# Substitutions in an antibody Fv against a Stephania TF-B3 domain-containing protein

The surface covered by the antibody combined a short helical stretch with neighbouring strands and loops, and it presented basic, polar and hydrophobic side chains. It belonged to a TF-B3 domain-containing protein from Stephania, of which the sequence below may represent one domain. All structures and binding effects were computed from predicted complexes, and none was measured.

Target sequence: MAETNYQGLLGEPDMPNRMRRAIDKLAINDENPTWVGSKKVLGNDSKVRLGRLVLPGESKLDELLRAEEKGRSVYTKMVDGDGEVWELDFNYWPSLKRYVFKREWAKILKKFGVETGWIVQIWCFRSTQNKPCFGVNVVNPLVNQNF

Starting Fv: VH: QVQLVQSGAEVKKPGSSVKVSCKASGGAISDHLISWVRQAPGQGLEWMGWIFRIPDDINYAQKFQGRVIITADESSNTAYMELNSLKSEDTAVYYCAKGPQYLDPDDGYVPDMYFEIWGQGTMVTVSS VL: DIVLTQTPLSLPVSLGDQASISCRSSQSLLDSDGDTYLHWYLQKPGQSPKLLIYKASNRFSGVPDRFSGSGSGTDFTLKISRVEAEDLGVYFCSQDLYLFTPTFGAGTKLELK

Predicted starting complex, target first:
């Protein structure tokens, strides 16, 4: 990989400024977003038709979420790298032990032109209604988007 | 051959609920994505939602969100669709249907929503 | 949601006629995987729908070769080369380009003159 495009194993990336500001407007007072992790976009994650992102197993979300938040169709919010707020159909698949961003992930794919091999960067925060919400940034690792 | 057999016709009052069953034979219900589709008298078809037992994924059409519950019971090899808070506009024939699916080792499944097999339909009449 | 518009709504025929039914989509049904997610069903009176054509042009198992599907993008056609009595009923197109929002056309009734 070209050194200028690499963000891999250095830990938590800087959150985009527009995303930070949008999260500050939604988040419960005094709560900073928690870094969840990243995922390399797989072939099926990149398909608009399927409209879902399957998060990696053994997620930090296991610790961050209450039992009732690990269900089917937990409707909440997602903030993208531009600070745009989306409705989110958040799910847990118990047979695979995977968290899933459904439906509105297709809009992220379309807005940013996400392809297989891109990186998704995920944070979790609590809304003023104490619901789990997400910051979701997408990065093309071969093209520098923020220099 | 997989076949889908549905429960019998029902007459319901507004405000009540209905639970339609769809029993699979010739294969396990857990191996199939089961959709529910309804058809009001003299009208077209309207998709309501689906269940895919592995990975245990359920989706509802936005119109029915909050009123429909779709489940499956492996021990009886039966899928169910429950529609709550019935209105006269819910008078329809309710179908269960299945299409093909492909299990992707990386992502669990890749369904198609062209329905190869349909249940016989269940007439639900909602009237006072 | 993707709107499917079928024409005509009613198609009177004589047995032995060629029949042609149109389905137009409000957006392209071609996916990046190269497949076109448009399907055709026949519903005979008092029966469940039955699959005829999947992914625009593929005949489902057991469907006679007098049925053919064609089209790409937004404009699709179902043709019956020689209408038989068992072909009478209502024809529906459907799409599942987006898995969470499948939709159906309003139907075309194929009926005797």
């Amino acid at each position: 990989m070209a050194e200028t495009n690499y963000q891999g194993l250095l830990g938590e990336p800087d959150m985009p400024n527009r995303m930070r500001r949008a999260i500050d407007k939604l988040a419960i007072n005094d709560e900073n977003p928690t870094w969840v992790g990243s995922k390399k976009v797989l072939g099926n994650d990149s398909k608009v038709r399927l409209g879902r992102l399957v998060l990696p197993g053994e997620s930090k979300l296991d610790e961050l979420l209450r039992a009732e938040e690990k269900g089917r169709s937990v409707y909440t919010k997602m903030v993208d790298g531009d600070g745009e707020v989306w409705e989110l159909d958040f799910n847990y698949w118990p047979s695979l032990k995977r968290y899933v961003f459904k439906r509105e992930w297709a809009k992220i794919l379309k807005k940013f032109g996400v392809e297989t091999g891109w990186i998704v960067q995920i944070w979790c925060f609590r809304s003023t209604q104490n619901k789990p919400c997400f910051g979701v940034n997408v990065v093309n690792p071969l093209v520098n988007q923020n220099f | 051959q997989v076949q889908l057999v549905q429960s019998g016709a029902e007459v319901k009052k507004p405000g009540s609920s209905v639970k339609v069953s769809c029993k699979a034979s010739g294969g396990a219900i857990s191996d199939h994505l089961i959709s529910w589709v309804r058809q009001a008298p003299g009208q077209g078809l309207e998709w309501m939602g689906w269940i895919f037992r592995i990975p245990d994924d359920i989706n509802y059409a936005q119109k029915f969100q909050g009123r429909v519950i779709i489940t499956a019971d492996e021990s009886s090899n039966t899928a169910y669709m429950e529609l709550n808070s019935l209105k006269s506009e819910d008078t329809a024939v309710y179908y269960c249907a299945k299409g093909p699916q492909y299990l992707d080792p990386d992502d669990g499944y890749v369904p198609d929503m062209y329905f190869e097999i349909w249940g016989q339909g269940t007439m639900v009449t909602v009237s006072s | 949601d993707i709107v499917l518009t079928q024409t005509p709504l009613s198609l009177p025929v004589s047995l032995g006629d060629q029949a042609s039914i149109s389905c137009r989509s409000s957006q392209s049904l071609l996916d990046s995987d190269g497949d076109t997610y448009l399907h055709w069903y026949l519903q005979k009176p008092g029966q469940s729908p039955k699959l005829l054509i999947y992914k625009a042009s593929n005949r489902f198992s057991g469907v006679p070769d007098r049925f053919s599907g064609s089209g790409s993008g937004t404009d699709f056609t179902l043709k019956i080369s020689r209408v038989e009595a068992e072909d009478l009923g209502v024809y529906f197109c459907s799409q599942d380009l987006y898995l969470f929002t499948p939709t159906f056309g309003a139907g075309t009734k194929l009926e005797l003159k």

Residues were numbered sequentially along each chain, without an antibody numbering scheme. Each variant was made from the current lead, the best design up to that point, and compared with it.

## Heavy-chain M113Q

Heavy-chain Met113 in CDR-H3, which only grazed target Arg49, was changed to glutamine. The variant ranked worse, and the starting design remained the current lead. Gln113 had no stable target contact, and although CDR-H3 gained contacts elsewhere, CDR-H2 lost packing against target Arg72, Trp93 and Leu96. The effect may therefore have been indirect.

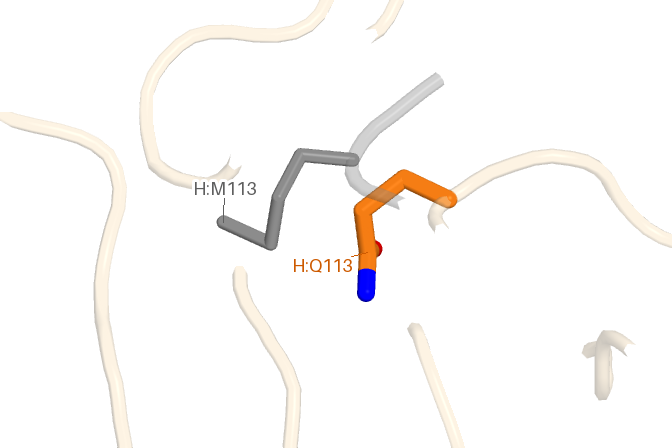
Heavy-chain M113Q, with the old side chain gray and the new one orange; target residues, blue in close-ups, were too distant to be drawn here. The close-ups each come from a single predicted structure, whose polar contacts are dashed; only those that persist from model to model count as bonds in the text.

## Heavy-chain P55D

Aspartate replaced heavy-chain Pro55 in CDR-H2, which lay against target Trp93 and Leu96 and hydrogen-bonded to Ser95 through its backbone. The modelled interface improved, and P55D was carried forward. Asp55 rested on target Trp93 and Pro94 and hydrogen-bonded to both the backbone and side chain of Ser95. A short hydrogen-bond acceptor probably suited the donors on this target loop.

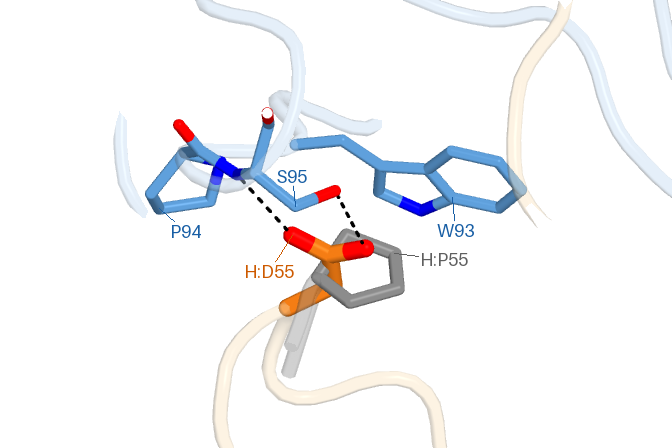
Heavy-chain P55D beside target Trp93, Pro94 and Ser95, with the old binder superimposed on the new pose.

## Light-chain L97I

Light-chain Leu97 in CDR-L3, in marginal contact with target Arg49, became isoleucine. Predicted affinity was about the same, so leucine was retained. Ile97 was equally peripheral, which likely left the altered branching with little to influence.

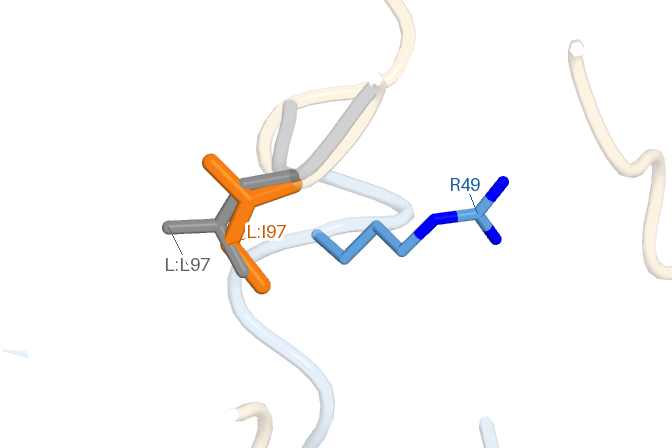
Light-chain L97I near target Arg49.

## Light-chain L99V

Valine was substituted for light-chain Leu99 in CDR-L3, which contacted target Arg49 and Leu50 and shared a backbone-to-backbone hydrogen bond with Arg49. The ranking hardly moved, and the current lead stood. Val99 preserved all these interactions, suggesting that a smaller aliphatic side chain was sufficient.

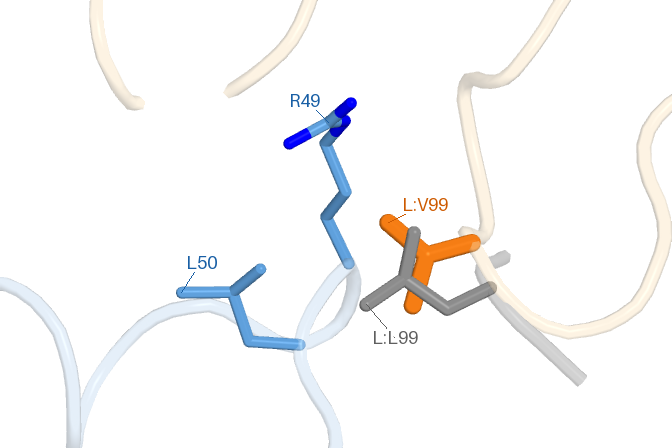
Light-chain L99V with target Arg49 and Leu50.

## Heavy-chain D57M

Heavy-chain Asp57 in CDR-H2 formed a salt bridge with target Lys102 and was exchanged for methionine. This variant was predicted to bind far worse and was discarded. Met57 lay against target Trp93 but offered Lys102 no countercharge, and light-chain Leu99 lost its packing with target Arg49 and Leu50. Hydrophobic contact apparently could not replace the ion pair.

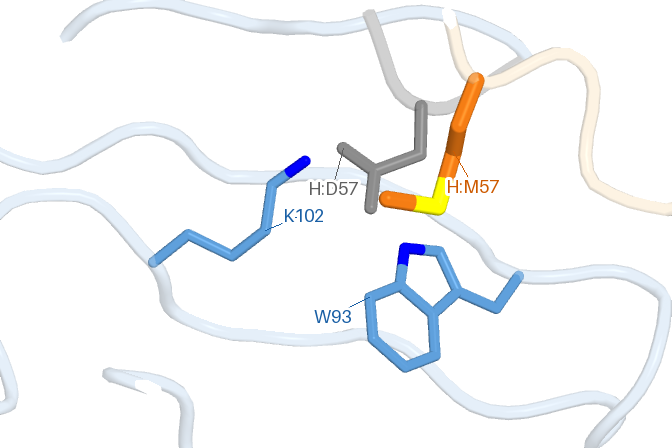
Heavy-chain D57M with target Trp93 and Lys102.

## Heavy-chain D55Y and P105F

Heavy-chain Asp55, which touched target Trp93 and Pro94 and hydrogen-bonded to Ser95, became tyrosine. In the same variant, phenylalanine replaced heavy-chain Pro105 in CDR-H3, which brushed target Leu96. The modelled interface deteriorated, and neither substitution was kept.

Tyr55 contacted target Trp93 and Leu96 without bonding to Ser95, while Phe105 found no consistent partner. Loss of the aspartate's hydrogen bonds was a plausible cause, although the effects of the two substitutions could not be separated.

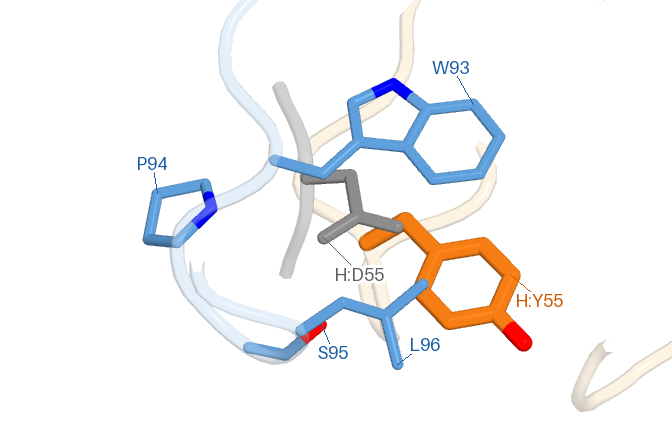
Heavy-chain D55Y with target Trp93, Pro94, Ser95 and Leu96.

## Light-chain D33W

In CDR-L1, tryptophan replaced light-chain Asp33, a salt-bridge partner of target Lys47. Predicted affinity was much lower, and aspartate stayed. Trp33 leaned against Lys47 without pairing its charge, and the backbone hydrogen bond between light-chain Leu99 and target Arg49 disappeared. Both the missing charge and the added bulk may have contributed.

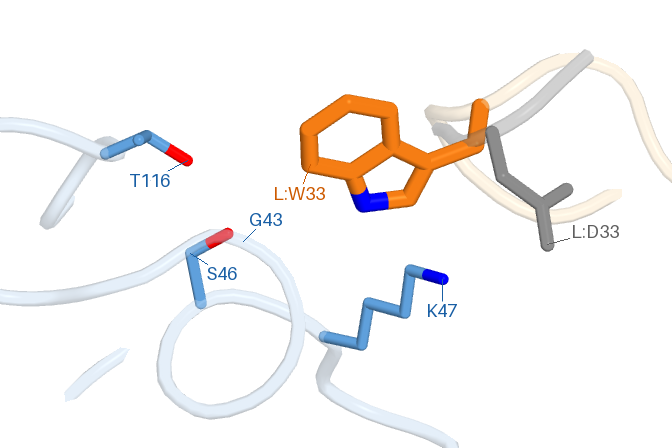
Light-chain D33W with target Gly43, Ser46, Lys47 and Thr116.

## Heavy-chain D55W

Heavy-chain Asp55, with its contacts to target Trp93, Pro94 and Ser95, was changed to tryptophan. The substitution was predicted to destabilize the complex and was dropped. Trp55 packed against target Trp93 and made a backbone hydrogen bond to it, but the bonds from this position to Ser95 were gone. As with tyrosine, a large ring seemed a poor exchange for a compact acceptor.

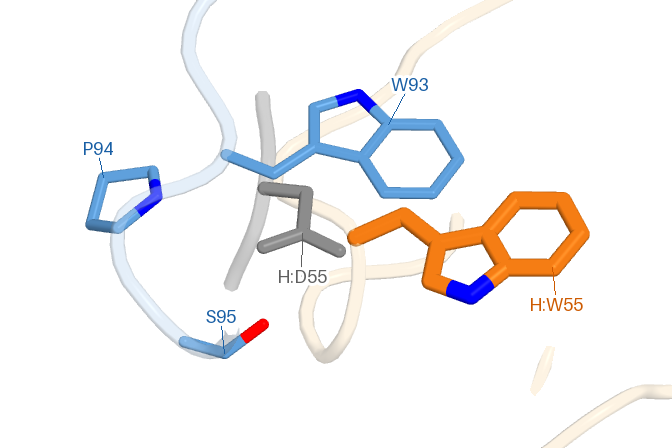
Heavy-chain D55W beside target Trp93, Pro94 and Ser95.

## Heavy-chain D107S

Serine replaced heavy-chain Asp107 in CDR-H3. The aspartate touched target Leu42 and Asn44, hydrogen-bonded to Asn44 and Arg52, and sat near the like charge of target Asp45. The variant was predicted to bind better and became the current lead.

Ser107 kept a hydrogen bond to Asn44 and the backbone bond to Arg52, and heavy-chain Asp104 gained a hydrogen bond to target Asn44. The likeliest explanation was that a neutral hydroxyl relieved repulsion from Asp45 while preserving polar contact.

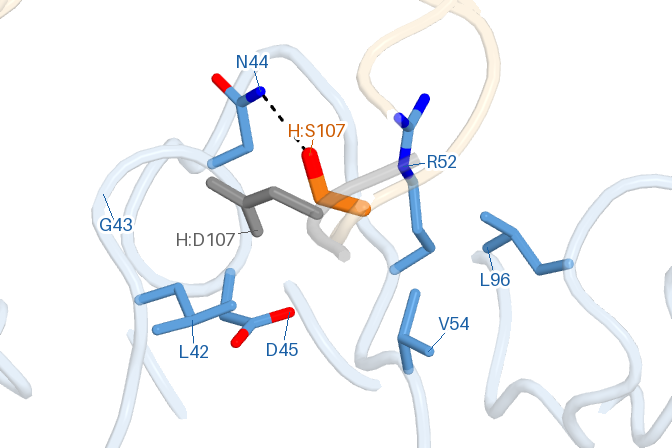
Heavy-chain D107S among target residues including Leu42, Asn44, Asp45 and Arg52.

## Heavy-chain S107Y

Heavy-chain Ser107, bonded to target Asn44 and through its backbone to Arg52, was changed to tyrosine. The two designs ranked about equally, and serine was retained. Tyr107 spread across target Asn44, Asp45, Leu50, Arg52 and Val54 and hydrogen-bonded to the backbones of Asn44 and Arg52. Since the broader contact brought no clear gain, the absence of negative charge probably mattered more here than size.

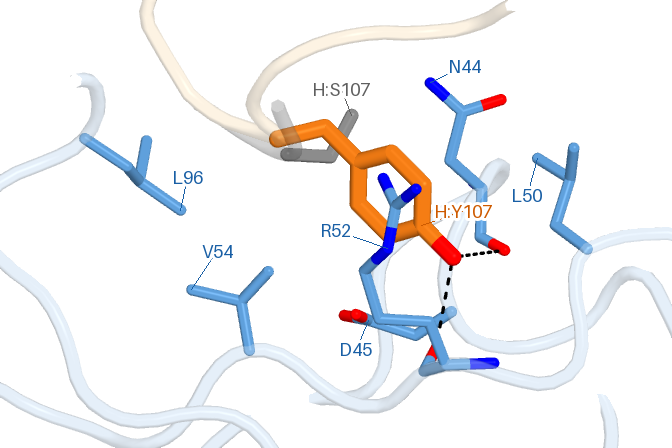
Heavy-chain S107Y with target Asn44, Asp45, Leu50, Arg52, Val54 and Leu96.

## Light-chain Y37H

Light-chain Tyr37 in CDR-L1, which lay against target Arg49, became histidine. The modelled interface neither improved nor deteriorated appreciably, and the substitution was not adopted. His37 maintained the packing and added a hydrogen bond to Arg49, whose benefit may have been offset by the smaller ring.

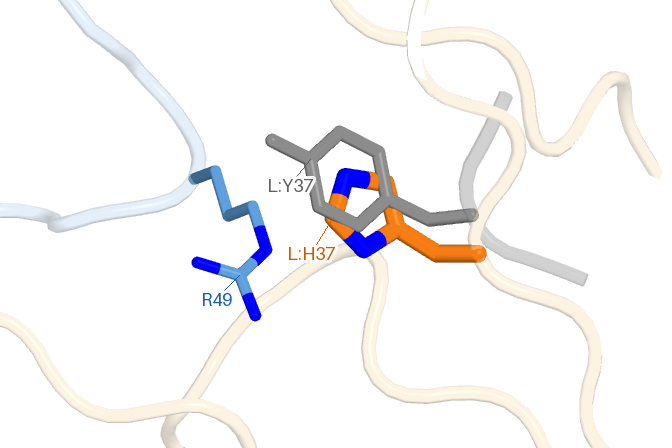
Light-chain Y37H beside target Arg49.

## Heavy-chain D57F

Phenylalanine replaced heavy-chain Asp57, which in the current lead touched target Trp93 and Lys102 and paired with the lysine's charge. The modelled interface deteriorated sharply, so aspartate was kept. Phe57 contacted only Trp93, and heavy-chain Asp55 lost its contact with target Pro94. The result resembled that of methionine and again pointed to the missing salt bridge.

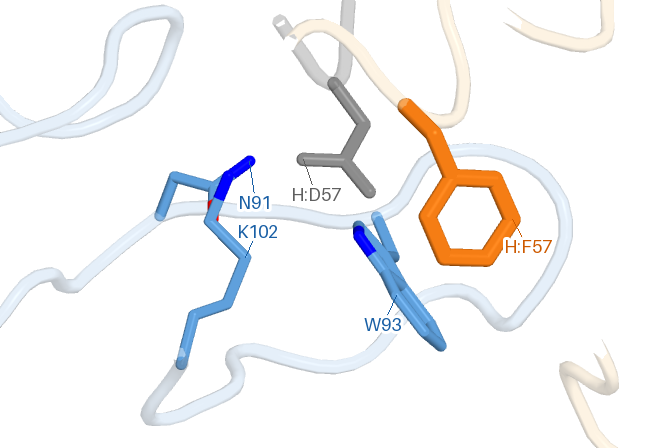
Heavy-chain D57F with target Asn91, Trp93 and Lys102.

## Heavy-chain I54V

Heavy-chain Ile54 in CDR-H2, at the fringe of target Pro94 and Ser95, was shortened to valine. The variant was predicted to bind about as well as the current lead, which stayed in place. Val54 settled against target Ser95, while light-chain Tyr98 lost packing with target Lys110. These small adjustments appeared to have little net effect.

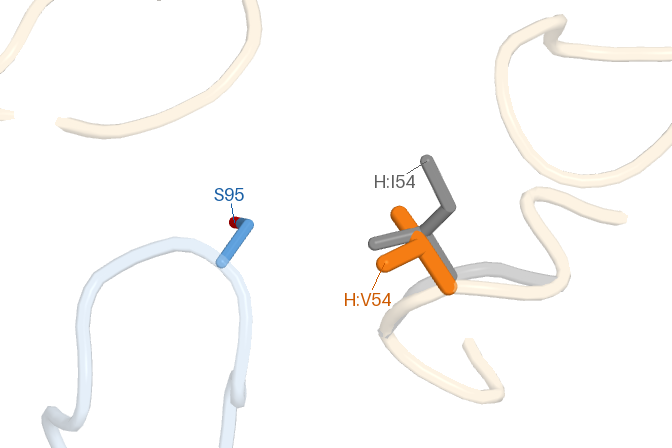
Heavy-chain I54V near target Ser95.

## Heavy-chain D112N

Heavy-chain Asp112 in CDR-H3, salt-bridged to target Arg49, was converted to its neutral counterpart, asparagine. Predicted affinity was essentially unchanged, and the substitution was not carried forward. Asn112 scarcely reached Arg49, and heavy-chain Pro111 lost its backbone bond to that residue. Light-chain Asp96 also paired with this arginine, which may have made the heavy-chain charge dispensable.

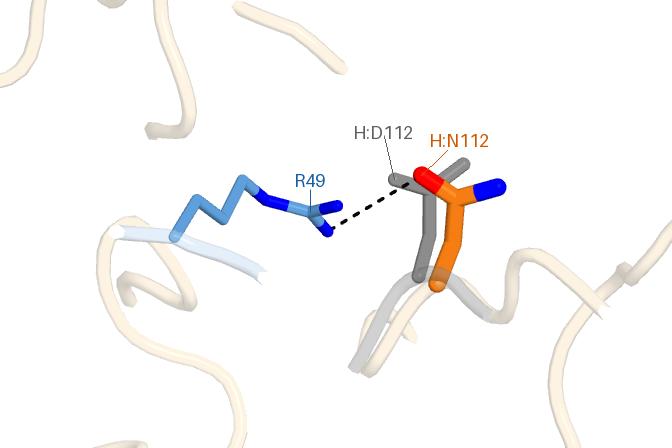
Heavy-chain D112N beside target Arg49.

## Heavy-chain D57S

Heavy-chain Asp57, resting against target Trp93 and ion-paired with Lys102, was changed to serine. The variant ranked far worse and was set aside. Ser57 still hydrogen-bonded to Lys102, and heavy-chain Asp55 and Asn59 gained bonds to target Asn91 and Arg103, respectively. That a small polar residue also fell short suggested that the negative charge itself was important.

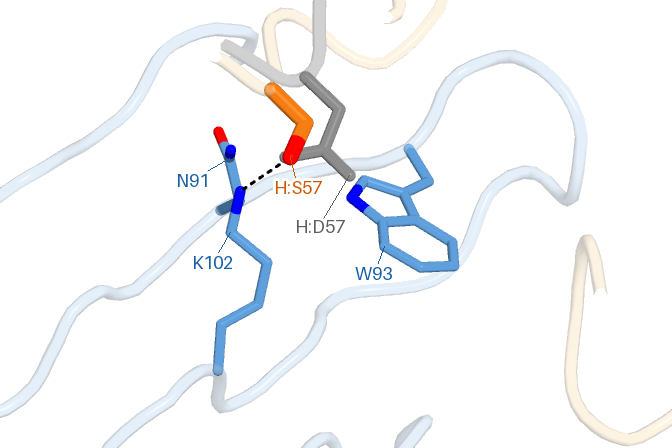
Heavy-chain D57S with target Asn91, Trp93 and Lys102.

## Heavy-chain D56N and L103Y

Asparagine replaced heavy-chain Asp56 in CDR-H2, and tyrosine replaced heavy-chain Leu103 in CDR-H3. The old residues made only glancing contact with target Asn91 and Ser95, respectively. Together the substitutions were predicted to stabilize the complex, and both were kept.

Asn56 remained peripheral, near target Gly71, Ser73 and Asn91, whereas Tyr103 lay against target Ser95 and Leu96 and hydrogen-bonded to the Ser95 backbone. The tyrosine's longer reach and the removal of a charge between heavy-chain Asp55 and Asp57 were both plausible contributors, but neither substitution was examined alone.

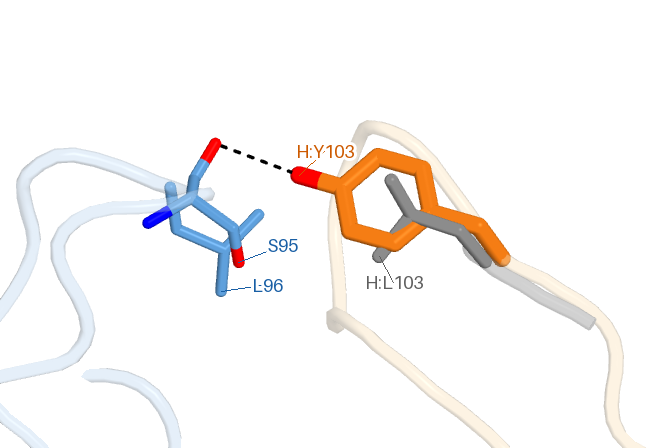
Heavy-chain L103Y with target Ser95 and Leu96.

## Heavy-chain P55D, D56N, L103Y and D107S combined

The best design overall carried these four heavy-chain substitutions and the original light chain. It ranked far better than the starting Fv, and its interface was predicted with confidence.

Final Fv: VH: QVQLVQSGAEVKKPGSSVKVSCKASGGAISDHLISWVRQAPGQGLEWMGWIFRIDNDINYAQKFQGRVIITADESSNTAYMELNSLKSEDTAVYYCAKGPQYYDPDSGYVPDMYFEIWGQGTMVTVSS VL: DIVLTQTPLSLPVSLGDQASISCRSSQSLLDSDGDTYLHWYLQKPGQSPKLLIYKASNRFSGVPDRFSGSGSGTDFTLKISRVEAEDLGVYFCSQDLYLFTPTFGAGTKLELK

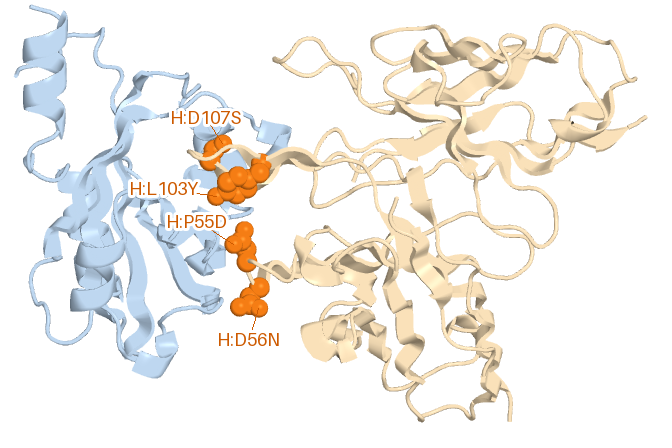
The whole final complex, with the target pale blue, the binder pale orange and side chains that differ from the start as orange spheres.

## What the predictions favored

The clearest predicted preference was for aspartate at heavy-chain position 57, opposite target Lys102, where aliphatic, aromatic and neutral polar replacements all ranked far worse. Along the target segment from Trp93 to Leu96, the predictions favored a compact acceptor, aspartate, at heavy-chain position 55 over proline or a bulky ring. They also favored heavy-chain Tyr103 together with Asn56. Near target Asn44 and Asp45, heavy-chain position 107 was best served by a neutral hydrogen-bonding residue, small or large.

Target Arg49 was held by light-chain Tyr37, Asp96 and Leu99 and heavy-chain Pro111 and Asp112, and the conservative substitutions tried around it made little difference. Light-chain Asp33 was strongly preferred to tryptophan, although its salt bridge to target Lys47 was not among the final design's contacts.

Overall, the predictions argued against neutralizing heavy-chain Asp57, placing an acid beside target Asp45, or trading the polar interactions of heavy-chain Asp55 and light-chain Asp33 for aromatic bulk.